User: The target is PTS sugar transporter subunit IIA from Clostridiaceae.

Target sequence: MTKSEDELKQLCGTAEEENIRESGGDRETGPVIEGCIYAPQNGRTLPLEQVPDDVFSQKVLGDGIAMLPEDGLIVAPVAGTVEVVAETKHAYAIKTADGLELLIHIGLDTVNAGGEGFDAMVCPGDRVEVGSILCRVSEGLLCNPDKPLYTPVIVANSTEYKIEKLEGTAAAGKTCIMKYQVKK

Starting minibinder: QEEAEEAFIRNLNDEGLIDWIQIMRWAIKRAKRRGASRRRLRRLYRFLRRLYRRLQEARRARQRAQQ

This is the structural model for those sequences.
């Protein structure tokens, strides 16, 4: 137990203080930073709380929404840089220019598939636009009635934003599924 | 809940553990750069530590089976 905490201290580093610099002198507030996160898949959305996986439903990695896809296409929901492609190709992280950090996790148990059924189209470091293809999944993964391909879309830094979730049927790269606005 | 996290991790195979370690390392790196609270970081590191521990256990079990 205590051994693990010592390991955590080694990993954390030393710069934990907030470095807040208040901008004085402005008579007006600066522009509101806001944007849309688009659907990564054709399908429908559902609340993250309804995903049958407690890690996602309890928002361990952040707040978000989930999709149930109707086809095997996965596209970038935001413009930005791909930062992570999981070894088994089931998860993708994208960072936007305005600081949003997004994780797309395709399926719940799909990490255990060892990469079978995923055809990744991007690498870490790639720049993408909304609608850029990230991945295609096989019909076998998509059409397994025993394992619906629940796909959490998580804002990893969600505490920095007010997030409005837009439920319904969605078209990949076209339908806004979450609106975000930076908290002042 | 802590129990839910343990159940989740127990069901991961080696590849799943490695991929989740990669995801958690990314999430922690970003949280540190953004100045996340010590409480938030502690929770993320705890999850990461459990992933490493589970992976180590799986490797040791395979070694014993191969003796």
């Amino acid at each position: 137990m205590t051994k693990s905490e010592d390991e955590l201290k080694q990993l954390c580093g030393t710069a934990e203080e907030e470095n807040i610099r208040e901008s004085g002198g402005d008579r007006e507030t600066g522009p509101v930073i806001e944007g849309c996160i688009y659907a990564p898949q054709n399908g429908r959305t559902l609340p993250l709380e309804q995903v049958p996986d407690d890690v996602f439903s309890q928002k361990v990695l952040g707040d978000g929404i989930a999709m149930l896809p109707e086809d095997g296409l996965i596209v970038a929901p935001v413009a930005g840089t791909v930062e992570v492609v999981a070894e088994t190709k089931h998860a993708y992280a994208i960072k936007t220019a305005d600081g949003l950090e997004l994780l797309i996790h395709i399926g719940l148990d799909t990490v255990n598939a060892g990469g079978e059924g995923f055809d990744a189209m991007v690498c870490p470091g790639d720049r993408v636009e909304v609608g850029s293809i990230l991945c295609r999944v096989s019909e076998g993964l998509l059409c397994n009635p025993d394992k619906p391909l629940y796909t959490p879309v998580i804002v990893a830094n969600s505490t920095e934003y007010k997030i409005e979730k837009l439920e319904g049927t969605a078209a990949a790269g076209k339908t806004c599924i979450m609106k975000y606005q930076v908290k002042k | 809940q802590e129990e839910a996290e343990e159940a989740f991790i127990r069901n991961l195979n080696d590849e799943g553990l490695i991929d989740w370690i990669q995801i958690m390392r990314w999430a922690i790196k970003r949280a540190k750069r953004r100045g996340a609270s010590r409480r938030r970081l502690r929770r993320l590191y705890r999850f990461l530590r459990r992933l490493y521990r589970r992976l180590q256990e799986a490797r040791r079990a395979r070694q014993r089976a191969q003796q």

All structures and binding changes here are computed predictions, not measurements.

Is the K29R mutant predicted to retain less affinity than the starting binder?

Advisor: No, it is predicted to retain about the same, so the starting binder remains the incumbent. K29, in the binder's second helix, has no stable contact with the target. Arginine keeps the positive charge, but the mutant's placement is too uncertain to describe its contacts.

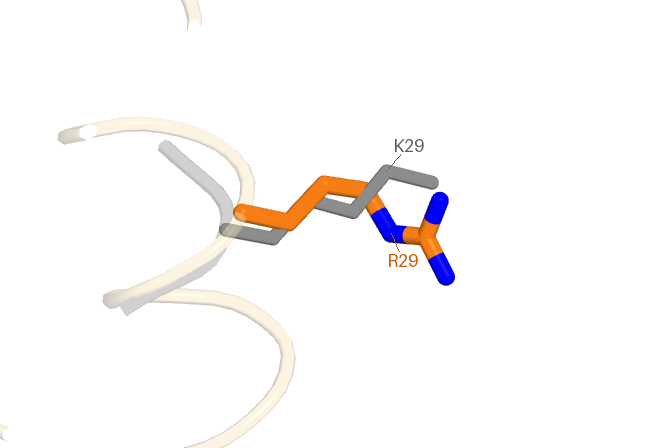
K29R, with no target residue near enough to draw; close-ups show old side chains in gray, new ones in orange and target residues in blue. Each close-up shows one of several predicted models, with close polar atoms joined by dashes; the text follows the consensus of the predictions, so the two can differ.

User: Is W26H a gain-of-affinity substitution?

Advisor: No, it reduces predicted affinity and is dropped. W26, in the second helix, hydrogen-bonds to target E83 and lies against V84, A93, E101 and A156. The mutant cannot be placed reliably, but histidine's smaller, more polar ring probably covers this partly nonpolar patch less well.

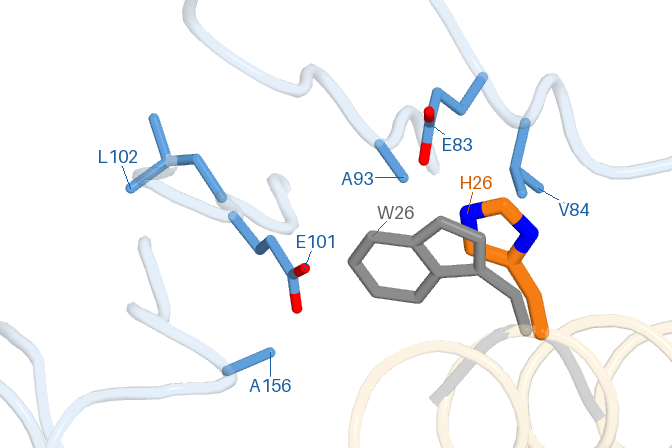
W26H overlaid on the earlier pose, with target E83, V84, A93, E101 and A156.

User: Compared with the incumbent, does F8H with K32L improve binding?

Advisor: No, predicted binding is on a par, and neither is kept. F8, in the first helix, rests against target D53 and V55. Histidine keeps the V55 contact and hydrogen-bonds to D53, perhaps an even trade. Position 32 has no lasting contact as lysine or leucine, and binder Q1 loses touch with target Q58.

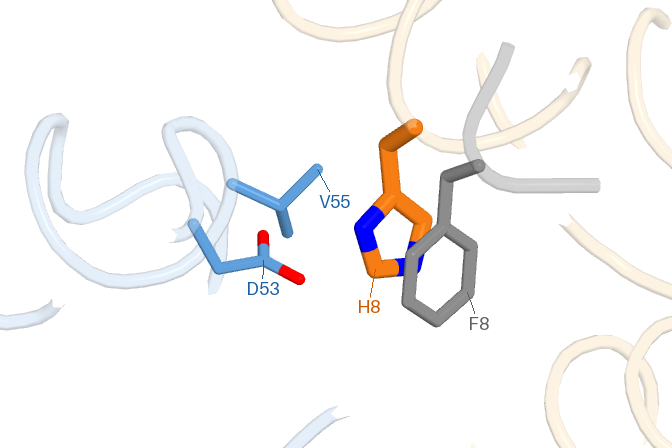
F8H beside target D53 and V55.

User: Does the R43L mutant retain less affinity than the incumbent?

Advisor: No, its computed affinity is about the same, and the incumbent stays. R43, in the third helix, only grazes target Q58 and V60. Leucine gives up those marginal contacts, and binder Q1 again leaves target Q58, suggesting that these contacts contribute little.

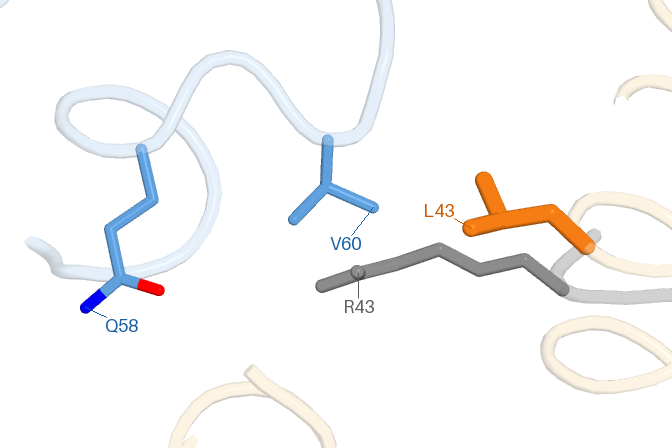
R43L near target Q58 and V60.

User: Does E5I bring a gain in affinity?

Advisor: No, predicted affinity is essentially unchanged, so E5 stays. This first-helix glutamate just brushes target V55 and V60. Isoleucine might suit those valines chemically, but it makes no consistent contact with them.

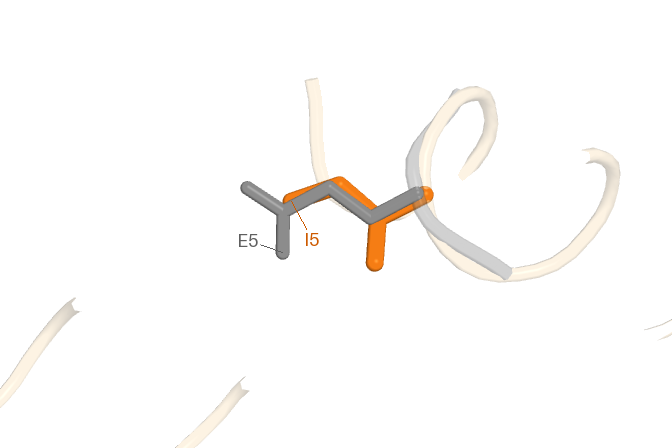
E5I, with the old binder overlaid on the new pose and no target residue near enough to draw.

User: Does combining A4Y, R43H and R46W improve binding over the incumbent?

Advisor: No, modelled binding is comparable, and none is retained. In the first helix, A4 touches target D54, and the larger tyrosine also reaches Q58, which binder Q1 lets go. H43 only skims target V60, and third-helix position 46 engages nothing as arginine or tryptophan. The added bulk appears to find little new surface.

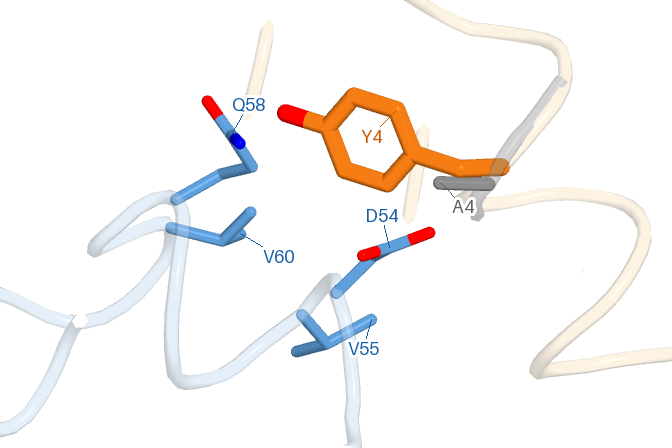
A4Y with target D54, V55, Q58 and V60.

User: Does the mutant with R34H and Y45A hold less affinity than the incumbent?

Advisor: No, it is expected to hold about as much, and the incumbent stands. R34, in the second helix, forms salt bridges with target E101 and E160 and touches N157. Histidine replaces the bridges with hydrogen bonds and still meets N157, which may compensate. Third-helix Y45 has no regular contact, and alanine only grazes target L8. Binder W26 also gains contact with target L103, while binder R33 nears the like-charged target K95.

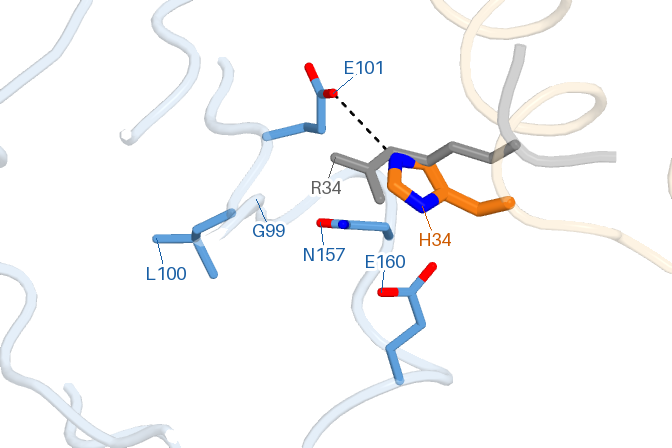
R34H with target E101, N157 and E160.

User: Are A4M, I18R and R30Q together a gain in affinity?

Advisor: Yes, predicted affinity improves greatly, and this mutant becomes the incumbent. M4 keeps alanine's contact with target D54 and adds Q58, which binder Q1 releases. In the second helix, I18 has no stable partner, whereas arginine forms a salt bridge with target E87.

Binder R30 bridges to target E101 but also sits against the positive K95. Neutral glutamine gives up that bridge, still touches E101, and hydrogen-bonds to target E83 and K95. An amide both donates and accepts hydrogen bonds, which plausibly suits this mixed-charge patch. This mutant alone cannot divide the credit among the substitutions.

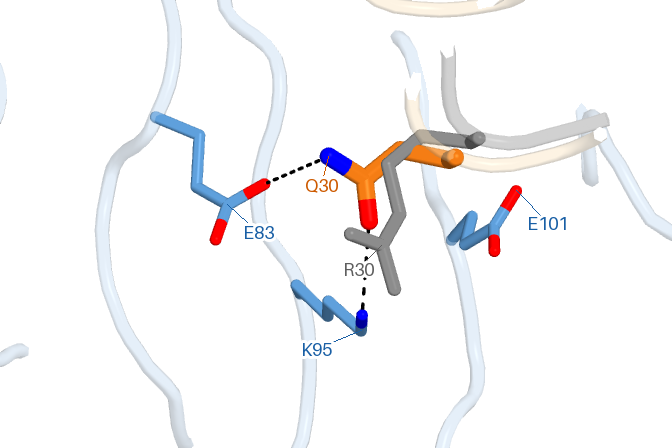
R30Q with target E83, K95 and E101.

User: Against this incumbent, does R43K improve binding?

Advisor: No, predicted binding is level, so R43 stays. Arginine only brushes target V60, and the shorter lysine makes no lasting contact. Along with the leucine and histidine results, this suggests a tolerant, peripheral position.

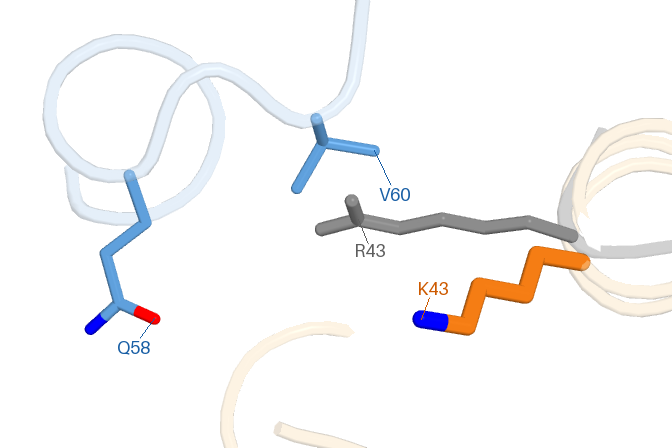
R43K near target Q58 and V60.

User: Does the Q22L mutant retain less affinity than the incumbent?

Advisor: No, it is predicted to hold more, and it takes over as incumbent. Q22, in the second helix, lies against target V84 and hydrogen-bonds to the backbone of V85. Leucine loses that bond but stays on V84, so a nonpolar partner for the valine seems to be worth more. Meanwhile binder R34 gains close contact with target E101, and binder D19 eases away from target T88.

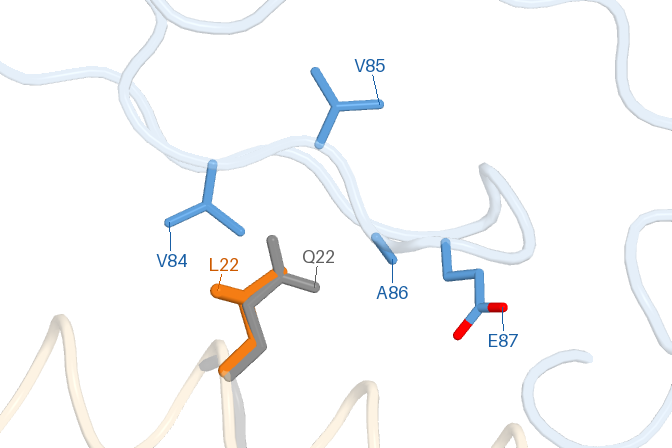
Q22L with target V84, V85, A86 and E87.

User: Is A27F a gain-of-affinity substitution?

Advisor: Yes, computed affinity improves, and F27 is carried forward. A27, in the second helix, makes no stable contact, while phenylalanine reaches target L61, L103 and A156. The ring probably fills a hydrophobic space that alanine leaves empty. Binder F47 also picks up target V60.

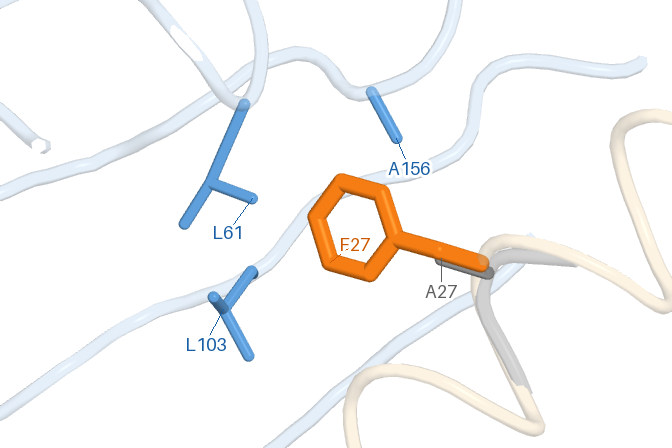
A27F with target L61, L103 and A156, the old binder overlaid on the new pose.

User: Compared with the incumbent, does R25Q with R40N improve binding?

Advisor: No, predicted binding is on a par, and both are set aside. Second-helix position 25 engages nothing either way. Third-helix R40 hydrogen-bonds to the backbone of target V60 and L61, and the shorter asparagine does not. Binder R43 instead bonds to the V60 backbone, possibly offsetting this, although binder F47 and R34 loosen from target V60 and E101, respectively.

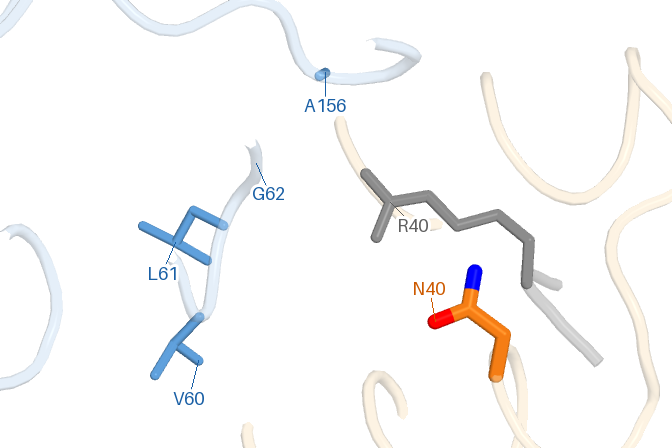
R40N with target V60, L61, G62 and A156.

User: Does the mutant with R18I and Q30R retain less affinity than the incumbent?

Advisor: Yes, far less in the prediction, so R18 and Q30 stay. Isoleucine only grazes target E87, losing the salt bridge. R30 regains its bridge to target E101, but forfeits the hydrogen bonds to E83 and K95 and again puts positive charge beside K95. Binder R34 also loses contacts with target E101 and A156. Since M4 is still present, this reversal supports the importance of R18 and Q30 as a pair, without separating them.

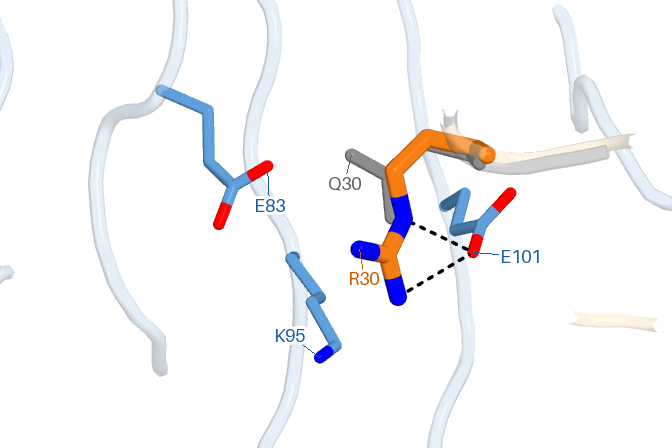
Q30R with target E83, K95 and E101.

User: Do L12D, Q30N and A36M together raise affinity?

Advisor: No, they reduce predicted affinity, and all are dropped. Loop residue L12 brushes target V111 and N112, while aspartate makes no stable contact. N30 keeps glutamine's contacts with target K95 and E101 but loses the E83 hydrogen bond, probably because it is shorter. Loop position 36 stays unengaged.

The binder also shifts: its N11 and N13 lose backbone hydrogen bonds to target N112, and its F8 leaves target D53, though some contacts form elsewhere. No one substitution can be blamed.

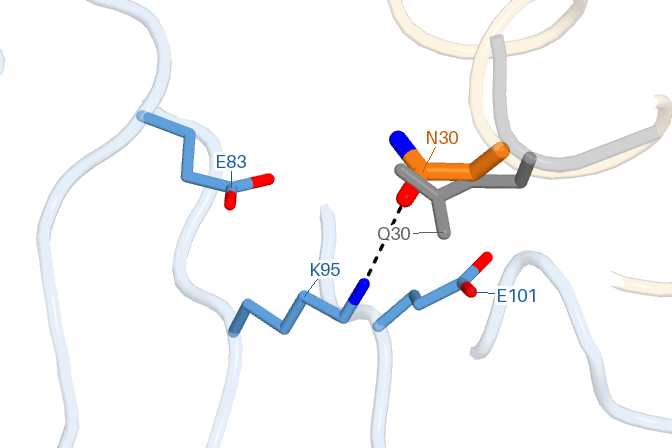
Q30N with target E83, K95 and E101, the old binder overlaid on the new pose.

User: Relative to the incumbent, does E5L with G16Q improve binding?

Advisor: Yes, modelled binding improves, making this the incumbent. Position 5 trades a slight touch of target V60 for one of V55, and second-helix position 16 moves from grazing target V111 and N112 to grazing D109 and T110. The binder shifts, bringing its D19 against target T88 and its W26 against target A156. Binder M4 leaves target Q58, and the backbone bonds to target N112 are lost here too, so they seem dispensable.

These contacts do not clearly explain the gain. Glutamine favors a helix more than glycine does and may steady it, but neither substitution is tested alone.

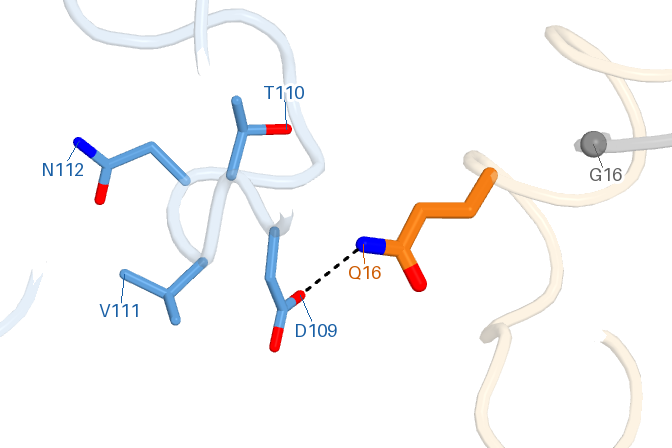
G16Q with target D109, T110, V111 and N112.

User: Does the M24G mutant hold less affinity than the incumbent?

Advisor: Yes, it is predicted to hold less, so M24 stays. This second-helix methionine rests on target L61, and glycine leaves no side chain to do so. Binder F47 also loses target V60, while binder M4 regains target Q58. Lost hydrophobic contact and a more flexible helix are both plausible causes.

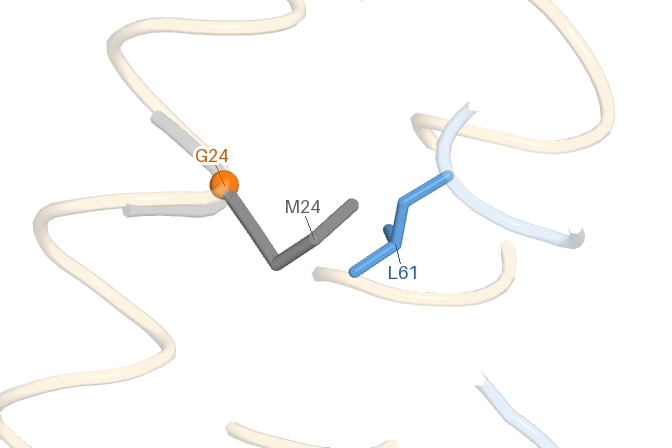
M24G beside target L61.

User: Which design is best overall, and what does this target want from a binder?

Advisor: The best carries A4M, E5L, G16Q, I18R, Q22L, A27F and R30Q. It is predicted to bind far better than the starting binder, with a confidently modelled interface.

Final sequence: QEEMLEAFIRNLNDEQLRDWILIMRWFIKQAKRRGASRRRLRRLYRFLRRLYRRLQEARRARQRAQQ

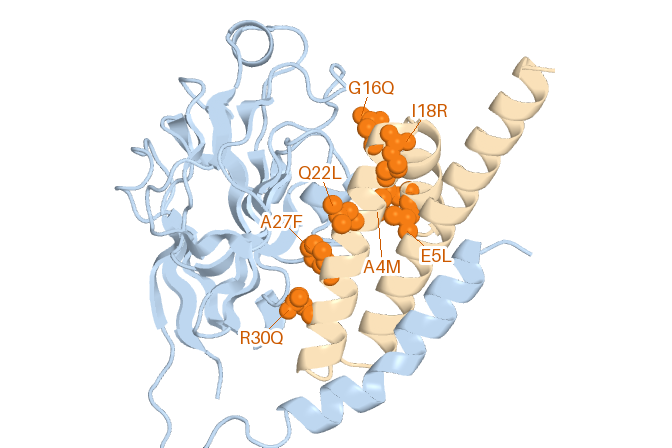
The final complex, with the target in pale blue, the binder in pale orange and side chains that differ from the start as orange spheres.

The predictions favor an interface carried by the binder's second helix, with large hydrophobic side chains at its center: L22 on target V84, M24 on L61, W26 across V84, A93 and A156, and F27 against L61, L103 and A156. Binder W20 and I23 extend this surface, and D19 hydrogen-bonds to the target's E87 and T88, though none of these is varied.

Around that center, they favor matched polar groups, notably the pairing of positive R18 by target E87 with neutral Q30, long enough to reach both target E83 and K95. Binder positions 8 and 34 appear to accept a hydrogen-bonding histidine, and position 43 tolerates varied side chains.

The predictions argue against shrinking W26 or M24, and against combining a nonpolar residue at 18 with a positive one at 30, beside target K95. They favor adding bulk where it reaches hydrophobic target surface, as at binder position 27, and show no benefit from the mutants that put it at unengaged positions such as 36 and 46.